Designing a minibinder against sigma-24

A protein surface that mixes oily side chains with charged and polar ones poses a double problem. A binder has to cover the oily parts closely, yet any polar group it buries along the way gives up water and needs a new partner. The target here, RNA polymerase subunit sigma-24 from an unclassified member of the Acidobacteriota, presents such a surface on its helices. The sequence used may represent only one domain of the protein.

Target sequence: MAAAIENIMATQAVTQLEEVFRAHQVCVLKAAYRVTGSMADAEDVSQSVFLRLARGTFDSGRISNMESYLRRSAVNAALDLIRSKGDREVVPVETANQEQSISSVSPERAVSSLEIKNWLRQQLATLNPRAAEMFALRYLEGLDNPEIARTMGTSQAVVAVTLHRTRARLRKGFHAFRKGAS

Starting binder, 74 residues: SFLLRQARSYAPRALRYLRESPDAEEAVEELRRAVEAAEESGDEDSEEDEAAVLEALLSAQFAVFLAKLRRLRR

Predicted starting complex, target first:
């Protein structure tokens, strides 16, 4: 552990780490932001992702697809963060979404859009972790089922079944959410 | 834009790491200047301003990341 960190401090390792950081930082931040809705939380997620990379990658030596690894890491860390905050927190989403409300053509549509996004984040926090990750990769990151299967080390059949169940649960919950608004 | 919003919010939060890392302090100051220049121009689609903000943001975030990594050596 300490030796891996000391190796990262070496000038040559720092140069390599900087190259990876510069190539992927924006992608990591965007992935985290899509899940958390908070720029500050996305930055915290990014720091955790790159710290994990620095401690693991330089010891293990091989990541076959760095972008895929970092995207998955960002989604997972962001889901963990909203999960830990979902028990006690409402406030961070309000800060993150102020400009979305202002840009709305209709106040009723703007409030509904924000409420839908807040509702969805709450649902992601309550799903089992594997389902939440698959859903975020599919619908927030835009990966297709083969890409998700490769990213998560599972079969397309498992991805398809899990996403089908998750969509059905969310659809049912959304109908209840809308009716509660009337 | 996403980059400008991120840069504006990041610079003040990064200040907490500056006292013990002169490289991080310099990089955050350069970021602050790049954001101010982009805001004064009024052209949010300027490729030159966007590139300057991106470069400064990446430099600042990496410098802060290294400062944090060095503290884990304790």
């Amino acid at each position: 552990m300490a030796a891996a960190i000391e190796n990262i401090m070496a000038t040559q390792a720092v140069t390599q780490l900087e190259e990876v950081f510069r190539a992927h930082q924006v992608c990591v931040l965007k992935a985290a932001y899509r899940v958390t809705g908070s720029m500050a939380d996305a930055e915290d997620v990014s720091q955790s992702v790159f710290l994990r990379l620095a401690r693991g990658t330089f010891d293990s030596g091989r990541i076959s697809n760095m972008e895929s690894y970092l995207r998955r890491s960002a989604v997972n860390a962001a889901l963990d963060l909203i999960r830990s905050k979902g028990d006690r927190e409402v406030v961070p989403v309000e800060t993150a979404n102020q400009e979305q409300s202002i840009s709305s053509v209709s106040p009723e549509r703007a409030v509904s859009s924000l409420e839908i996004k807040n509702w969805l984040r709450q649902q992601l926090a309550t799903l089992n972790p594997r389902a939440a990750e698959m859903f975020a990769l599919r619908y927030l990151e835009g990966l297709d089922n083969p890409e998700i299967a490769r990213t998560m080390g599972t079969s397309q059949a498992v991805v398809a079944v899990t996403l089908h169940r998750t969509r059905a649960r969310l659809r049912k919950g959304f109908h209840a959410f809308r009716k509660g608004a009337s | 834009s996403f980059l400008l919003r991120q840069a504006r919010s990041y610079a003040p939060r990064a200040l907490r790491y500056l006292r013990e890392s002169p490289d991080a302090e310099e990089a955050v100051e350069e970021l602050r200047r790049a954001v101010e220049a982009a805001e004064e121009s009024g052209d949010e689609d300027s490729e030159e301003d966007e590139a300057a903000v991106l470069e400064a943001l990446l430099s600042a975030q990496f410098a802060v990341f290294l400062a944090k990594l060095r503290r884990l050596r304790r």

The binder meets the target with its first and third helices. None of these binders has been made or assayed, so all structures and binding effects are computed predictions. Each step alters the best design so far, called the baseline, and is compared with it. Changes always refer to binder residues.

Step 1. Under F62→T, the interface with the target is predicted to become weaker. In the baseline, F62 projects from helix 3 and lies against the target's V14, L17, E18 and F21, a largely hydrophobic patch. Threonine is much smaller and carries a hydroxyl, so it probably cannot cover the same surface. The variant has no reliably placed complex from which to read new contacts. The baseline stays.

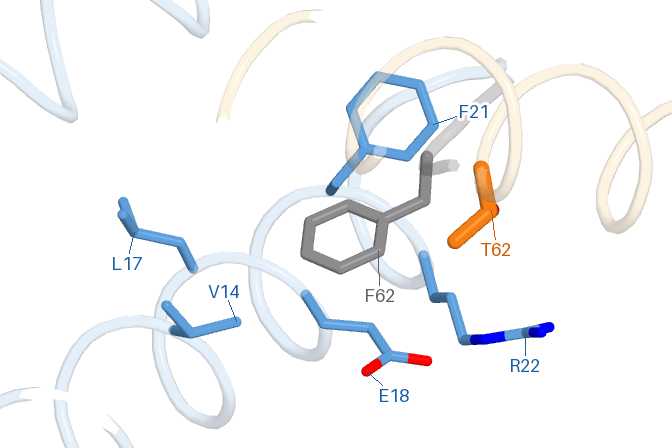
F62→T beside the target's V14, L17, E18, F21 and R22, with the old side chain in gray, the new one in orange and target residues in blue. Each close-up shows one of several predicted models, with close polar atoms joined by dashes; the text goes by what most predictions agree on, which may be fewer bonds.

Step 2. The F62→V variant is set against the baseline, and its predicted binding is far inferior. Again its position on the target is uncertain. Valine has roughly the shape of threonine without the hydroxyl, so polarity alone cannot explain step 1. The likelier inference is that the patch around target L17 and F21 needs the reach and broad face of the ring. F62 is retained.

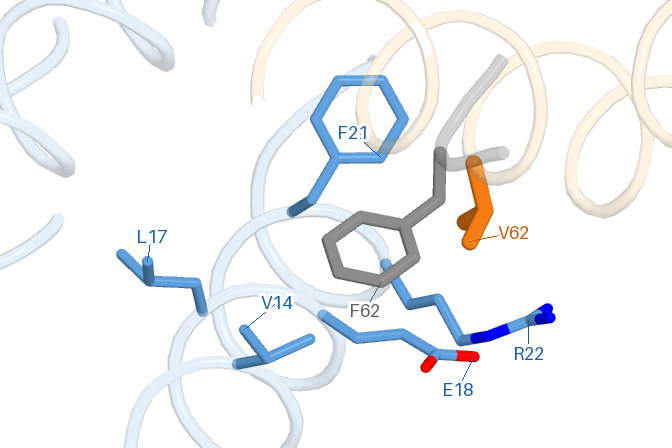
F62→V with the target's V14, L17, E18, F21 and R22.

Step 3. Predicted affinity after S59→A/R73→A stands below that of the baseline. On helix 3, S59 forms a hydrogen bond to target R22, which alanine cannot make and only grazes. At the end of that helix, A73 still touches target I5 as the arginine does, and binder Q61 gains packing against target Q25. The lost hydrogen bond is a plausible cause, but the two changes are not separated. Neither is kept.

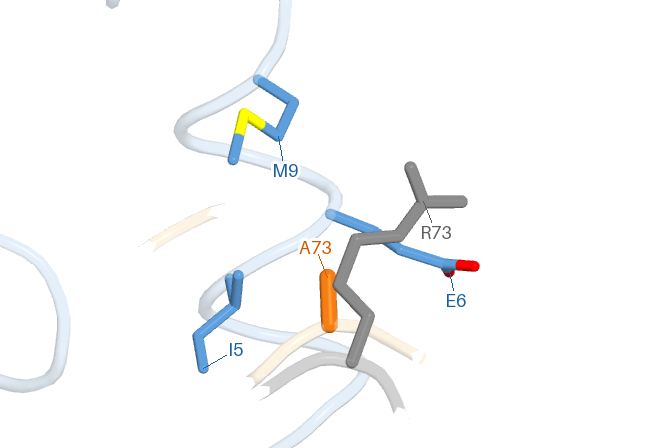
R73→A near the target's I5, E6 and M9.

Step 4. R5→D/R70→M makes no appreciable difference to modelled binding. R5, on helix 1, only brushes target Y33 and M39, and aspartate keeps a faint contact with M39. On helix 3, R70 rests against target M9, whereas methionine just reaches V14. Binder L3 meanwhile settles against target V26. Either these arginines contribute little or the gains and losses cancel, and the baseline is unchanged.

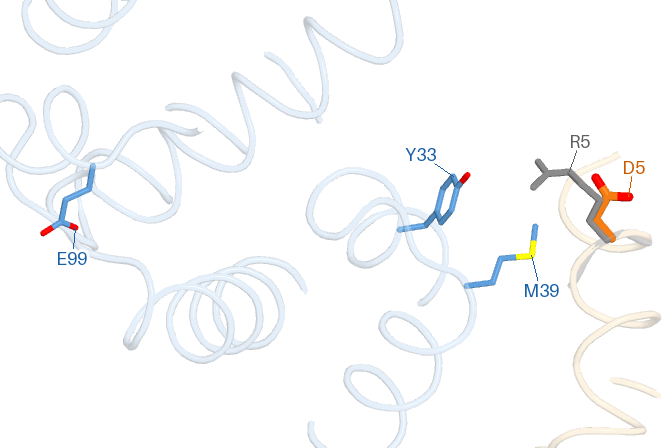
R5→D with the target's Y33, M39 and E99.

Step 5. Under L3→F/F65→L, the interface is predicted to become stronger. On helix 1, the larger F3 makes real contact with target V26, which leucine scarcely reaches. On helix 3, F65 lies against target L17, Q47, F50 and L51; leucine keeps F50 and L51 and trades the others for F21. Binder K68 also gains a hydrogen bond to target Q47, and binder L72 comes to rest on target R55. The smaller, more flexible leucine may let helix 3 seat better, although this step cannot divide the credit. Both changes enter the baseline.

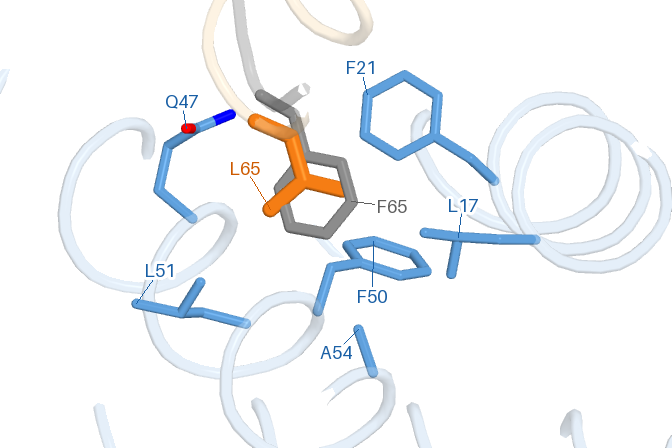
F65→L among the target's L17, F21, Q47, F50, L51 and A54.

Step 6. Set against the new baseline, F62→N is computed to bind far less well. The phenylalanine here covers target L17, E18 and F21, and with asparagine no dependable binding arrangement emerges. A short polar amide is a poor substitute for a ring on this surface. Threonine, valine and asparagine differ in polarity, but all are small and none is aromatic, which suggests that size and shape matter most. F62 stays.

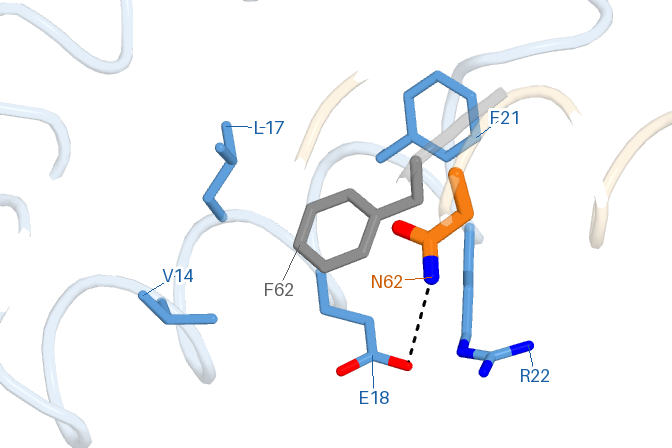
F62→N facing the target's V14, L17, E18, F21 and R22.

Step 7. Expected affinity after Q6→M stands above that of the baseline. Both side chains extend from helix 1 to target M39, but methionine offers a nonpolar thioether where glutamine offers an amide that is costly to take out of water. Removing that amide from a hydrophobic contact may explain the gain. Binder R5 also moves against M39, while binder R13 loses its salt bridge to target E43, a loss the design evidently tolerates. M6 is carried forward.

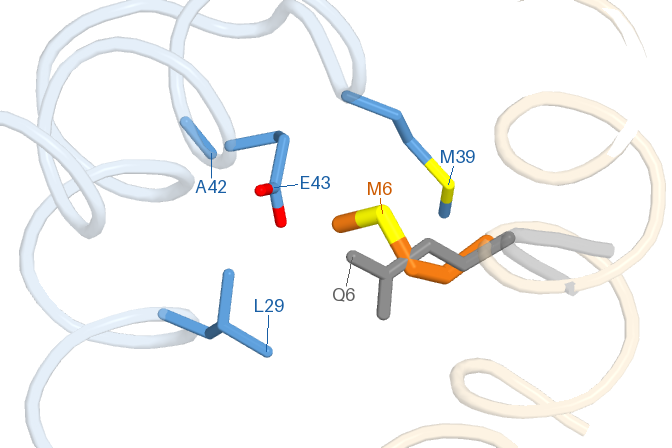
Q6→M with the target's L29, M39, A42 and E43.

Step 8. L18→R makes predicted binding stronger. Position 18 belongs to helix 1, and neither leucine nor arginine there has a persistent contact with the target, so the contacts do not explain the result. An effect on the binder's own fold or overall charge is possible but unproven. R18 joins the baseline.

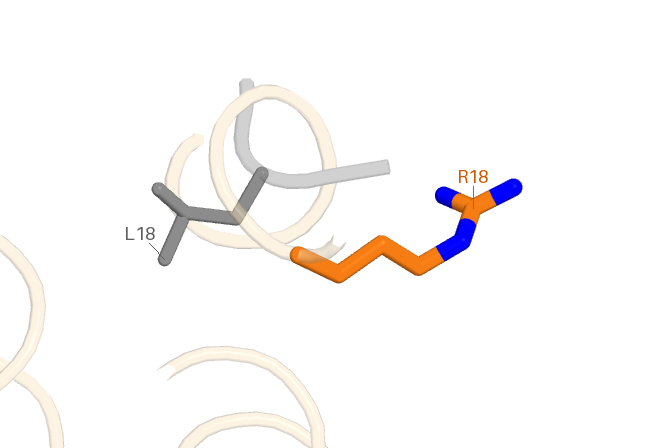
L18→R, with no target residue close enough to be drawn.

Step 9. Under Y10→H, the modelled interface becomes weaker. Y10, on helix 1, lies against target E43. Histidine keeps that contact and even adds a hydrogen bond to the glutamate. An added bond need not be a net gain, because both partners must first give up water, and the smaller ring may cover the surface less well. The baseline keeps Y10.

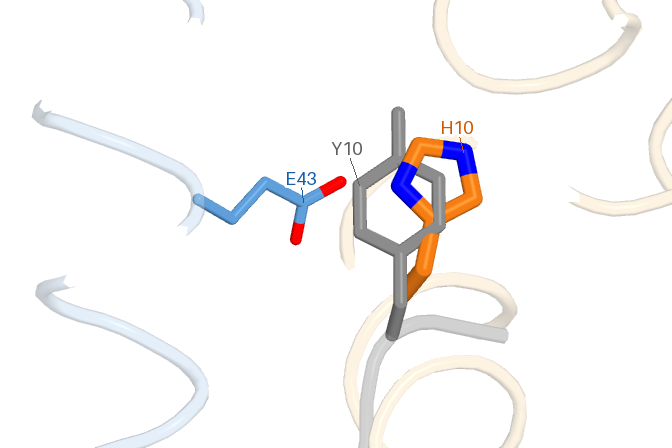
Y10→H next to the target's E43.

Step 10. The Y10→R/L66→E variant is compared with the baseline, and its predicted binding is far inferior. Arginine stays against target E43 and forms a salt bridge with it. On helix 3, however, glutamate all but loses the contact that L66 makes with target V14. The binder shifts on the target, and its K68 no longer rests on target L51. Placing a charge beside a valine is a plausible cost, and so is losing the tyrosine, but their shares are unknown. Both changes are dropped.

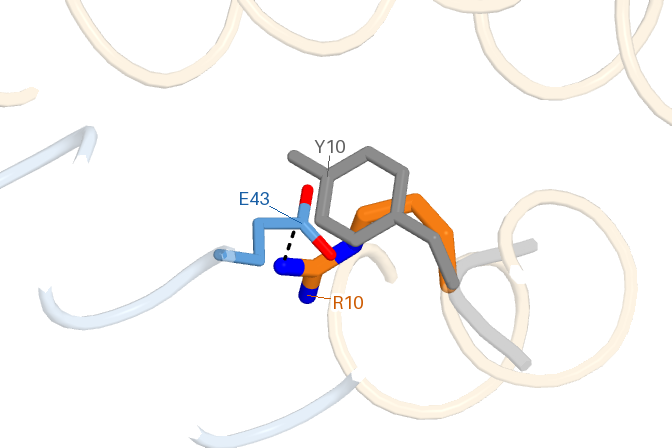
Y10→R next to the target's E43.

Step 11. Predicted affinity after E55→R stands about level with that of the baseline. Binder E55, on helix 3, forms a salt bridge with target R22, while an arginine in its place hardly meets R22 at all. That even a charge reversal is tolerated suggests the pair adds little, as is common where water can screen the charges. E55 remains.

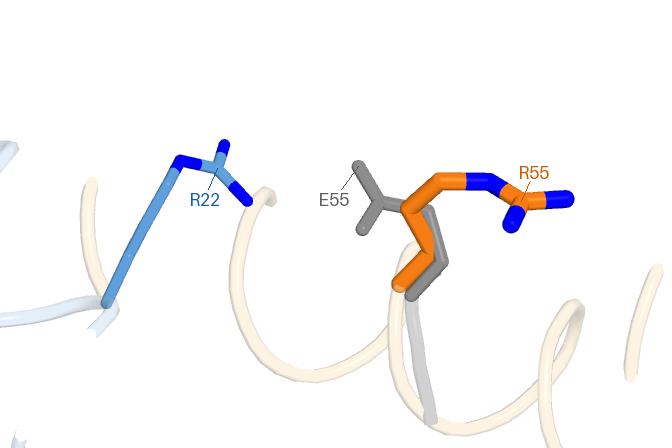
E55→R opposite the target's R22.

Step 12. M6→A/D49→T leaves computed binding essentially no different. In the current baseline M6 touches target L29 and M39, and alanine keeps only M39. Binder S9 gains contact with M39, while binder R5 leaves it and hydrogen-bonds to target Y33. Position 49, on helix 3, has no lasting target contact in either form. Unless T49 hides a loss, the benefit in step 7 may owe more to removing the amide than to methionine's length. The baseline stands.

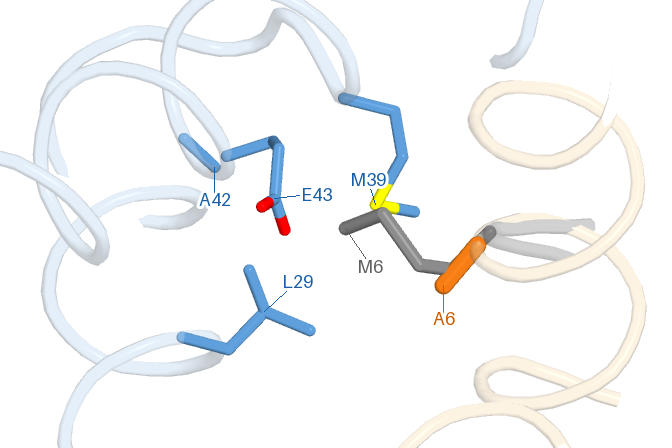
M6→A with the target's L29, M39, A42 and E43.

Step 13. Under R13→Y, the interface is expected to become neither stronger nor weaker. R13 reaches from helix 1 to target A40, whereas tyrosine finds no stable contact with the target. The contact with A40 therefore appears dispensable, and the change is not adopted.

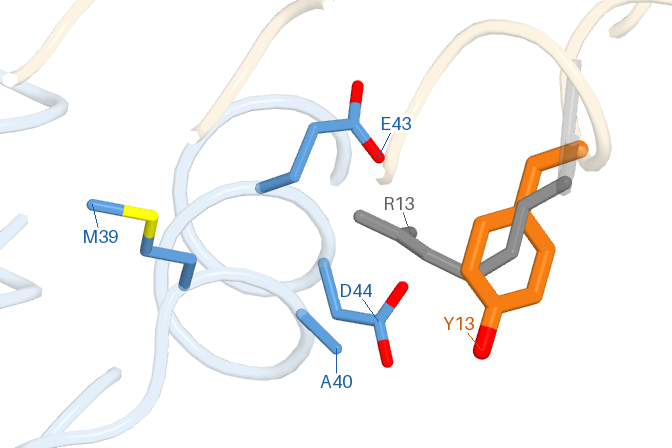
R13→Y near the target's M39, A40, E43 and D44.

Step 14. The F3→N variant is set against the baseline, and its predicted binding is practically indistinguishable. The small polar side chain nearly loses touch with target V26, while binder S9 picks up contact with target M39. The ring at position 3 thus seems unnecessary in this background. That points to F65→L as the likelier source of the gain in step 5, although the baseline has changed since then. F3 is retained.

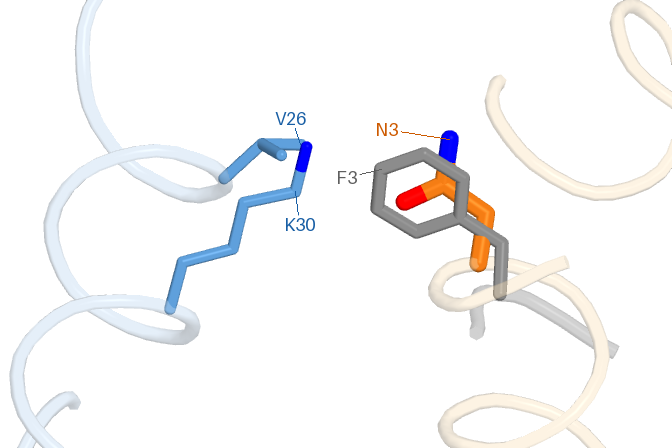
F3→N beside the target's V26 and K30.

Step 15. Modelled affinity after R13→K stands roughly level with that of the baseline. Lysine exchanges arginine's contact with target A40 for salt bridges to target E43 and D44. The charges are complementary, but the attraction may only repay the cost of displacing water and fixing a flexible chain. With tyrosine also tolerated, position 13 looks permissive. R13 stays.

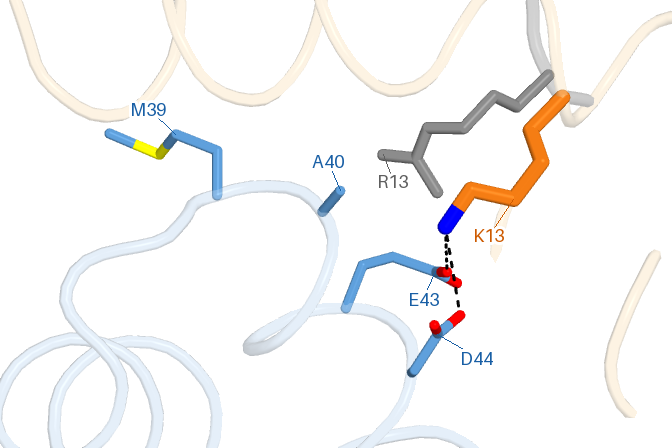
R13→K near the target's M39, A40, E43 and D44.

Step 16. R73→M makes predicted binding no different to speak of. In this baseline R73, at the tip of helix 3, has no consistent target contact, while methionine lies against target I5, E6 and M9. Chain ends are often mobile, which may be why extra packing here earns so little. The change is not kept.

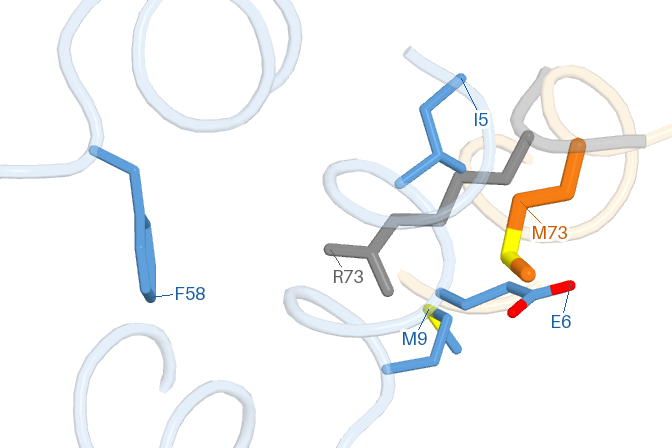
R73→M with the target's I5, E6, M9 and F58.

Step 17. Under Y10→F/Q61→L, the interface is predicted to become far weaker, and the binder can no longer be placed with confidence. In the baseline, Q61 on helix 3 lies against target F21 and E43, hydrogen-bonds to Q25 and E43, and makes a backbone hydrogen bond with Q47. Leucine has no polar side-chain group to sustain such a network. Phenylalanine, for its part, removes the hydroxyl from the ring beside target E43. Losing the glutamine is the more obvious explanation, but neither change is tested alone. Both are discarded.

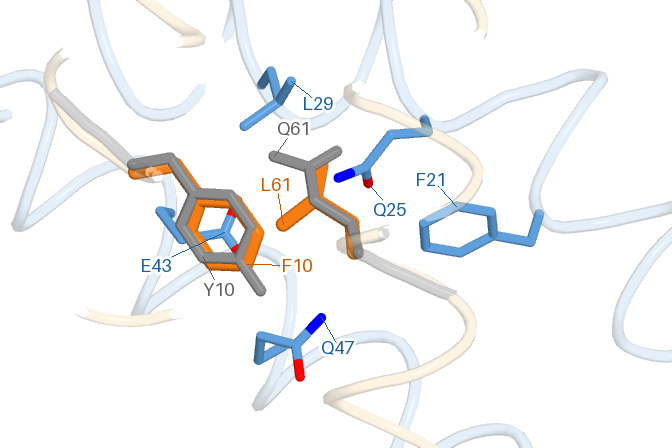
Y10→F/Q61→L, with the variant laid onto the earlier design's pose, beside the target's F21, Q25, L29, E43 and Q47.

The best design overall is the baseline reached in step 8, carrying L3→F/Q6→M/L18→R/F65→L. It is predicted to bind far better than the starting design, and its interface is modelled with confidence.

Final binder: SFFLRMARSYAPRALRYRRESPDAEEAVEELRRAVEAAEESGDEDSEEDEAAVLEALLSAQFAVLLAKLRRLRR

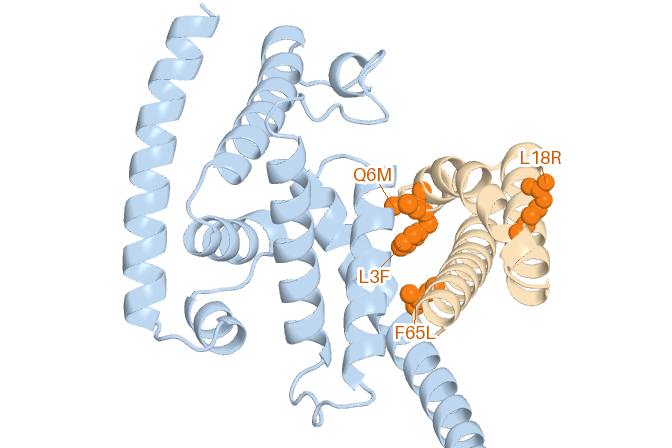
The final complex, with the target in pale blue, the binder in pale orange and the side chains that differ from the start as orange spheres.

For this target, the predictions favor an interface anchored on helix 3. Binder position 62 needs a large ring, here phenylalanine, over target L17, E18 and F21, and leucine appears to suit position 65 against target F21, F50 and L51. Beside them, the evidence from paired changes supports keeping a hydrophobic L66 on target V14, Q61 bonded to target Q25, E43 and Q47, and S59 bonded to target R22. Binder F2, L58, K68, L69 and L72 also contact the target, but their preferences are untested.

On helix 1, the predictions favor tyrosine at position 10 against target E43 and a nonpolar residue at position 6 against target M39. They also favor arginine over leucine at position 18, for reasons the contacts do not reveal. Binder positions 3, 13, 55 and 73 tolerate the alternatives tried singly. They argue against shrinking F62, against removing the hydrogen-bonding groups at the centre of the site, and against giving up a well-seated ring or hydrophobic contact for an extra hydrogen bond or salt bridge.